# Minibinder interactions with a Thermanaerothrix YlbF family regulator

The target is a YlbF family regulator from Thermanaerothrix.

Target sequence: MLSPEIIAAAQALGESLRQHPLVQAYHLALSRFEADPEAVDLEQRLYALFTDLVRRQEGGEVLSRAEIQFYNNLKQQVFQHPSIQAREEALNALKPYLATIADELTLRLGIDYSAAVLAVENHSA

Starting binder: SRRLRFRRLLEEARDLLERHGSRMSPETSRRFKRQLREAAEEGDADILEFAMHIFRYYVRRRRRR

None of these binders was made or assayed, so all structures and binding effects are predictions.

## 1. Binder positions 46 and 65

Replacing D with N at position 46 and R with L at position 65 leaves predicted affinity about the same, and the starting design remains the reference. N46 keeps a backbone hydrogen bond to target N72 and trades its contacts with target Q69 for another bond to N72, a possibly even exchange. Both residues at 65 only graze the target.

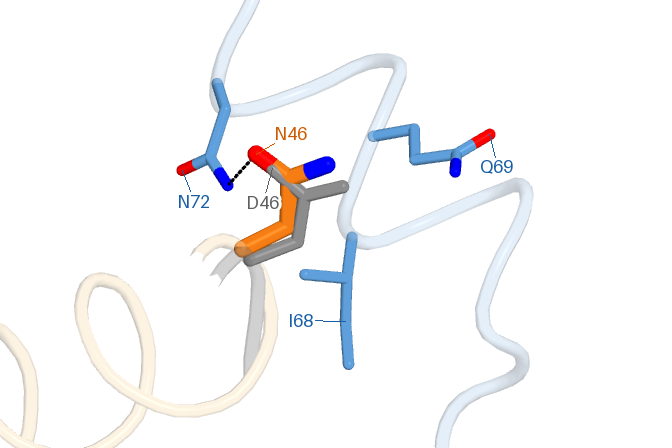
D to N at position 46 near target I68, Q69 and N72, with the old side chain gray, the new one orange and target residues blue. The close-ups each come from a single predicted structure, whose polar contacts are dashed; the text follows the consensus of the predictions, so the two can differ.

## 2. Binder position 65

Changing R to Q at position 65 has no clear effect on predicted binding, so the reference stands. This terminal residue shifts from brushing target E121 and H123 to brushing N122, and its charge seems to matter little.

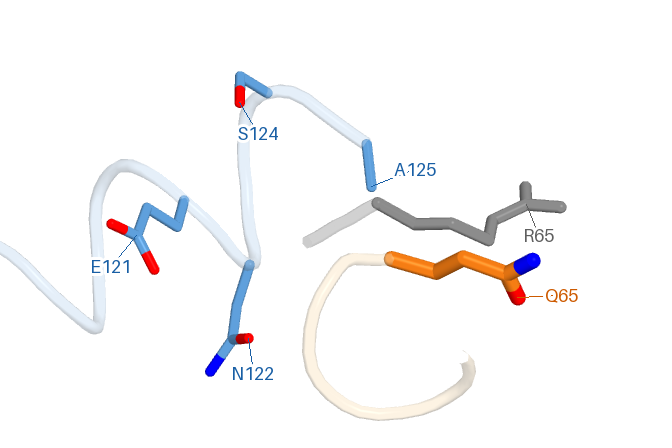
R to Q at position 65, with target E121, N122, S124 and A125.

## 3. Binder position 47

Replacing I with L at position 47 is predicted to strengthen binding, and this design becomes the reference. Both hydrophobic side chains make only marginal contact with target I68, which leaves the gain unexplained. Leucine's greater helix propensity may help steady the binder's third helix.

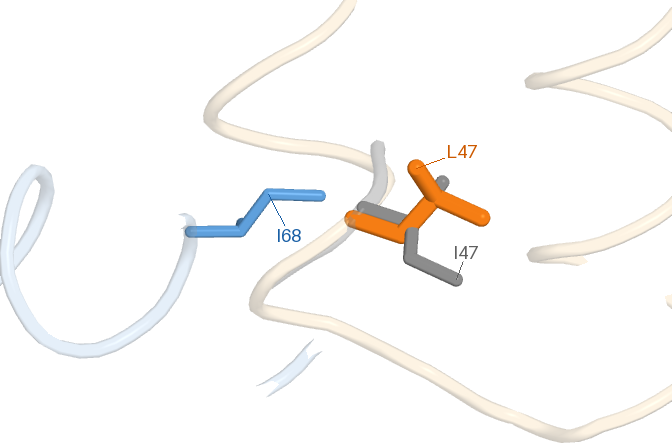
I to L at position 47, beside target I68.

## 4. Binder position 44

With D changed to Y at position 44, the design ranks far lower and is set aside. In the reference, this loop aspartate forms a salt bridge with target R65. Neutral tyrosine cannot form that pair, but the variant has no reliable placement on the target, so the cause is uncertain.

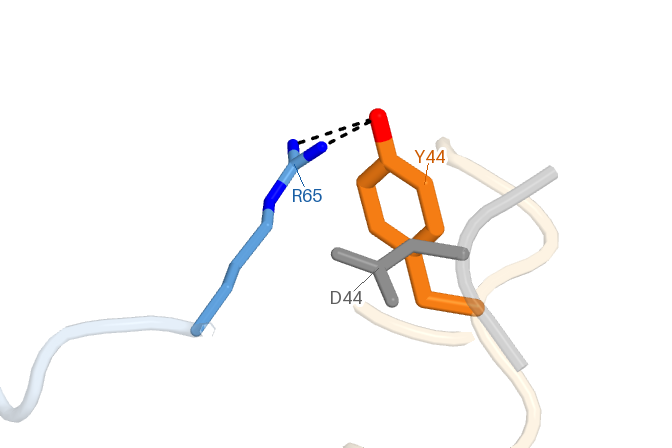
D to Y at position 44, with target R65.

## 5. Binder positions 47 and 49

Together, L to I at position 47 and E to F at position 49 are predicted to diminish binding, and neither is kept. I47 skims target R65 and I68, while F49 lacks even the light contact that E49 makes with target N72. Undoing round 3 could account for the decline, although an exposed aromatic ring may contribute.

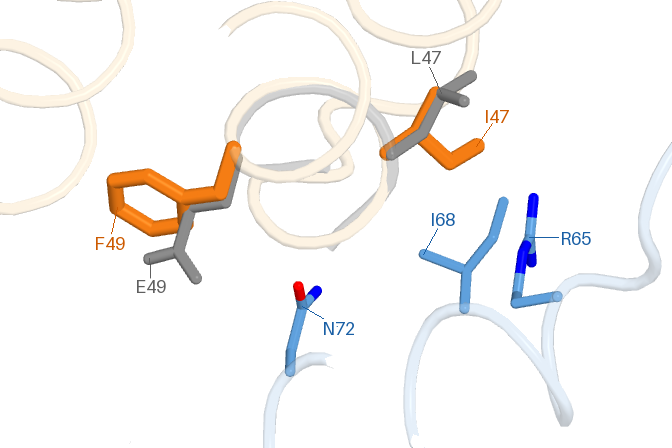
L to I at position 47 and E to F at position 49, with target R65, I68 and N72.

## 6. Binder position 46

Predicted affinity is lower after replacing D with H at position 46, so aspartate stays. H46 still rests against target Q69 but hydrogen-bonds only to N72. Asparagine also gives up the Q69 bond in round 1 with no net penalty, so the ring's bulk is a more plausible cause.

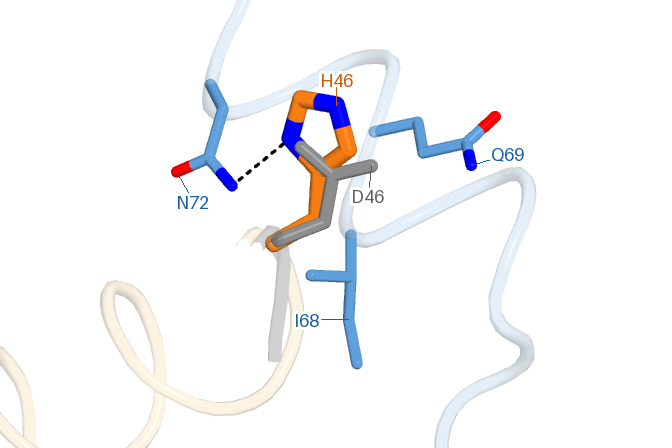
D to H at position 46, with target I68, Q69 and N72.

## 7. Binder positions 35, 47 and 49

Combining Q to E at position 35, L to F at position 47 and E to Q at position 49 makes the design much less likely to bind, by the model. It has no dependable bound structure and is dropped. Glutamate may disturb the hydrogen bond from binder Q35 to target Q57, or phenylalanine may crowd target I68, but the replacements cannot be judged separately.

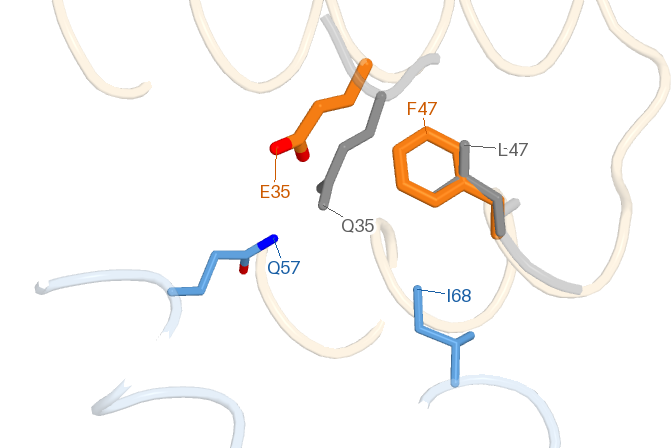
L to F at position 47 and Q to E at position 35, with target Q57 and I68.

## 8. Binder position 46

A change from D to Y at position 46 is predicted to weaken binding sharply, and the reference is retained. The variant cannot be placed with confidence. Tyrosine is larger than histidine and fares worse, suggesting limited room where D46 meets target Q69 and N72.

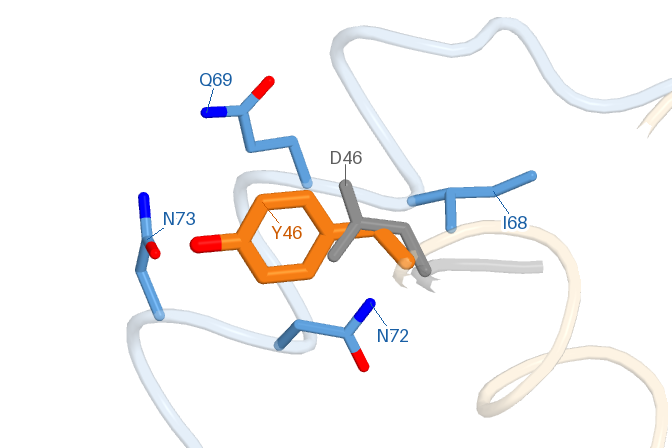
D to Y at position 46, with target I68, Q69, N72 and N73.

## 9. Binder positions 40, 63 and 65

The replacements A to D at position 40, R to Q at position 63 and R to Q at position 65 are predicted to boost binding, and all enter the reference. None of the old residues holds a steady target contact. Q63 now makes a backbone hydrogen bond to target N122, Q65 brushes the same residue, and D40 stays clear of the target. The new bond or the reduced positive charge may help, though the individual contributions are unresolved.

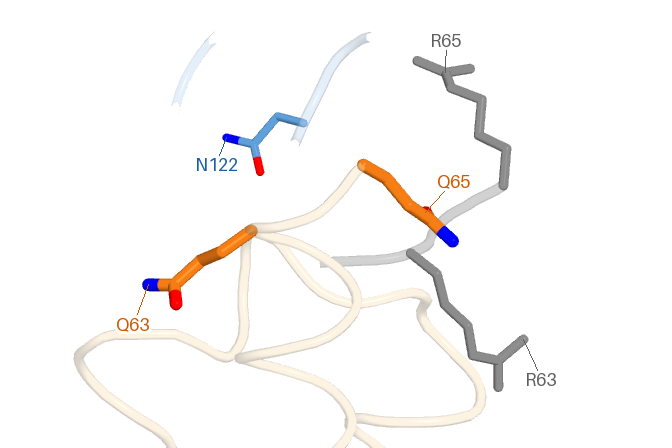
R to Q at positions 63 and 65 near target N122, with the old binder laid onto the new pose.

## 10. Binder positions 44, 57 and 63

The design ranks far lower with D to Q at position 44, Y to F at position 57 and Q to H at position 63, and is discarded. In the reference, D44 lightly touches target R65, Y57 lies against target F50 and V54, and Q63 bonds to target N122. With no trustworthy complex, the loss cannot be traced to the missing charge, the missing hydroxyl or the added histidine ring.

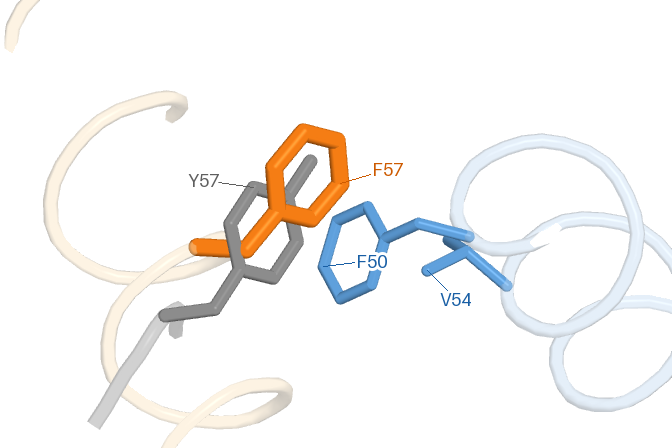
Y to F at position 57, with target F50 and V54.

## 11. Binder positions 27 and 46

Replacing E with K at position 27 and D with S at position 46 lowers predicted affinity, so the reference is unchanged. K27 loses glutamate's faint contacts with target Q57 and E58. S46 keeps the backbone bond to target N72 but seems too short to reach Q69. Binder R64 also loses its backbone bond to target N122, and either replacement could be responsible for the decline.

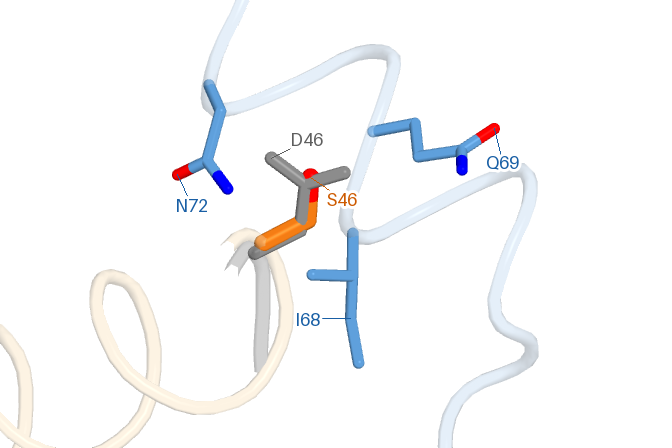
D to S at position 46, with target I68, Q69 and N72.

## 12. Binder position 35

Changing Q to K at position 35 is predicted to diminish binding greatly, and glutamine is retained. No convincing bound arrangement emerges. Both charged residues tried here occur in designs that rank far lower, which suggests that target Q57 prefers a neutral amide able to donate and accept hydrogen bonds.

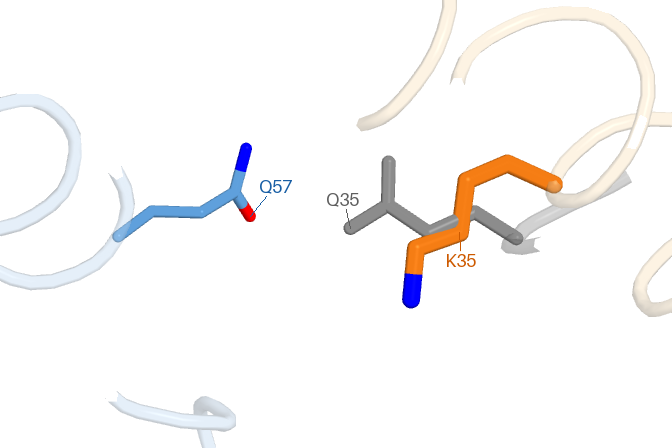
Q to K at position 35, with target Q57.

## 13. Binder position 53

With H replaced by D at position 53, the design ranks higher and becomes the reference. H53 lies against target F50, Y71 and K75 and hydrogen-bonds to the last two. D53 gives up F50, keeps both kinds of contact with Y71 and forms a salt bridge with K75, the likely source of the gain. Nearby, binder D46 switches a hydrogen bond from target Q69 to N72.

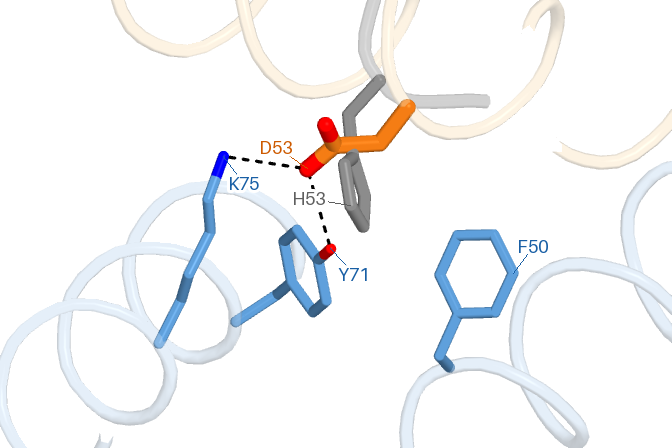
H to D at position 53, with target F50, Y71 and K75.

## 14. Binder position 44

On the current reference, D to Y at position 44 leaves predicted binding essentially level and is not adopted. Y44 exchanges the salt bridge for packing against target R65 and a hydrogen bond to its backbone, while binder D46 stops packing against target Q69. The contrast with round 4 suggests that the replacements adopted since then make the salt bridge more dispensable.

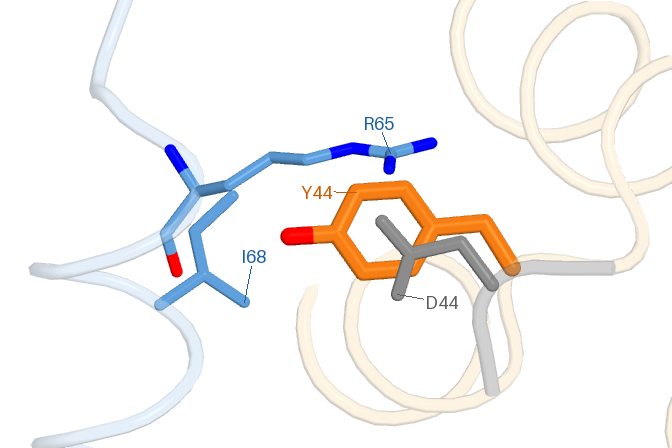
D to Y at position 44, with target R65 and I68.

## 15. Binder positions 49 and 54

Predicted affinity is higher with E to K at position 49 and I to V at position 54, and both are carried forward. E49, which by now pairs with target K75, gives way to a lysine lying against target N72. The smaller binder V54 preserves contact with target F50. These contacts do not readily explain the gain, although removing E49 may ease repulsion with binder D53.

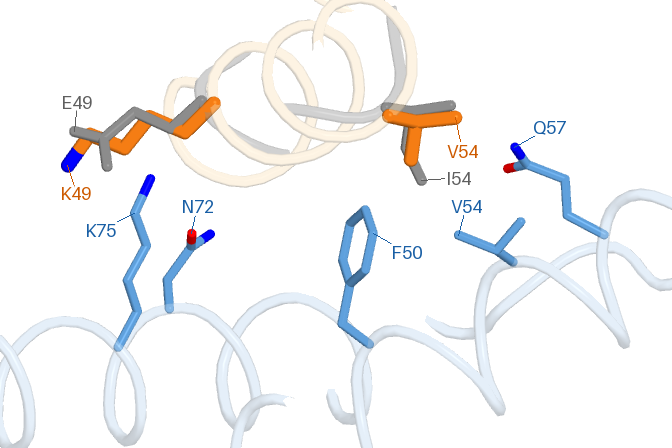
I to V at position 54 and E to K at position 49, with target F50, V54, Q57, N72 and K75.

## 16. Binder positions 42, 50 and 53

The combination of E to P at position 42, F to Q at position 50 and D to P at position 53 is much less likely to bind, by the model, and is not kept. Its position on the target is uncertain. E42 only grazes target R65, but binder F50 sits among target F50, L53, L63, I68 and Y71, a hydrophobic patch poorly suited to glutamine. P53 removes the charge that pairs with target K75, and either proline could distort its helix.

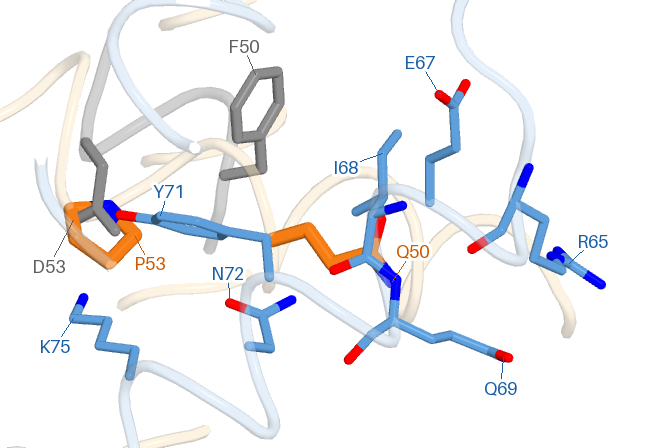
F to Q at position 50 and D to P at position 53, with target R65, E67, I68, Q69, Y71, N72 and K75 and the variant laid onto the earlier design's pose.

## 17. Binder position 42

Replacing E with Y at position 42 produces a design that ranks about the same, so the reference stays. Glutamate's slight contact with target R65 disappears and tyrosine finds no stable partner, consistent with a peripheral position.

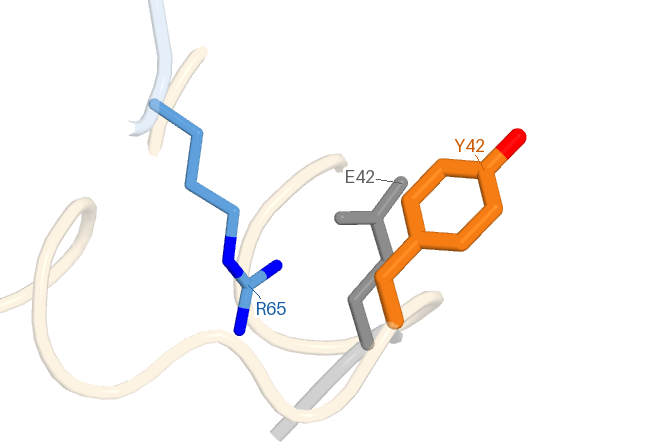
E to Y at position 42, with target R65.

## Final design and target preferences

The best design is the reference from round 15, which ranks far higher than the start and has a confidently predicted interface.

Final binder: SRRLRFRRLLEEARDLLERHGSRMSPETSRRFKRQLREADEEGDADLLKFAMDVFRYYVRRRQRQ

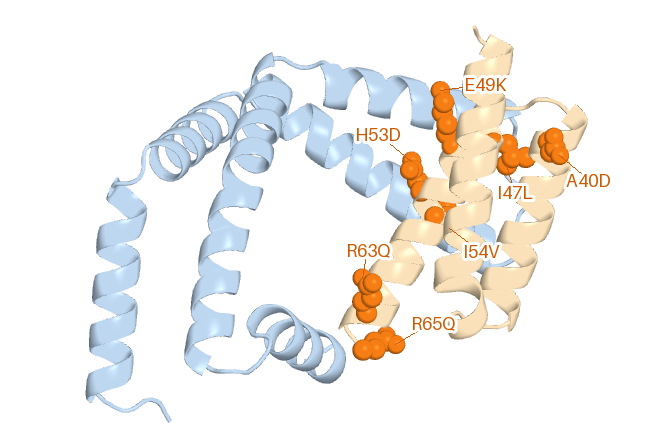
The final complex, with the target pale blue, the binder pale orange and side chains that differ from the start as orange spheres.

The predictions favor a hydrophobic center in which binder F50 fills the patch of target F50, L53, L63, I68 and Y71. Binder V54 and Y57 add packing on target F50, and leucine is preferred to isoleucine at binder position 47.

Around that center, they favor well-matched polar side chains on the binder: aspartate at 53 for target Y71 and K75, neutral glutamine at 35 for target Q57, and aspartate or perhaps asparagine at 46 for target N72. Aspartate at 44, paired with target R65, is the safer choice because tyrosine is tolerated in only one of two backgrounds. Binder R31, K49 and Y58 meet target Q57, N72 and E58, respectively, while binder residues 63 to 65 hold target N122 and A125 largely through backbone hydrogen bonds.

The predictions disfavor rings at binder position 46 and lysine at 35. Glutamate at 35, a polar residue at 50 and prolines in the binder's helices also look risky, although that evidence comes only from combined replacements.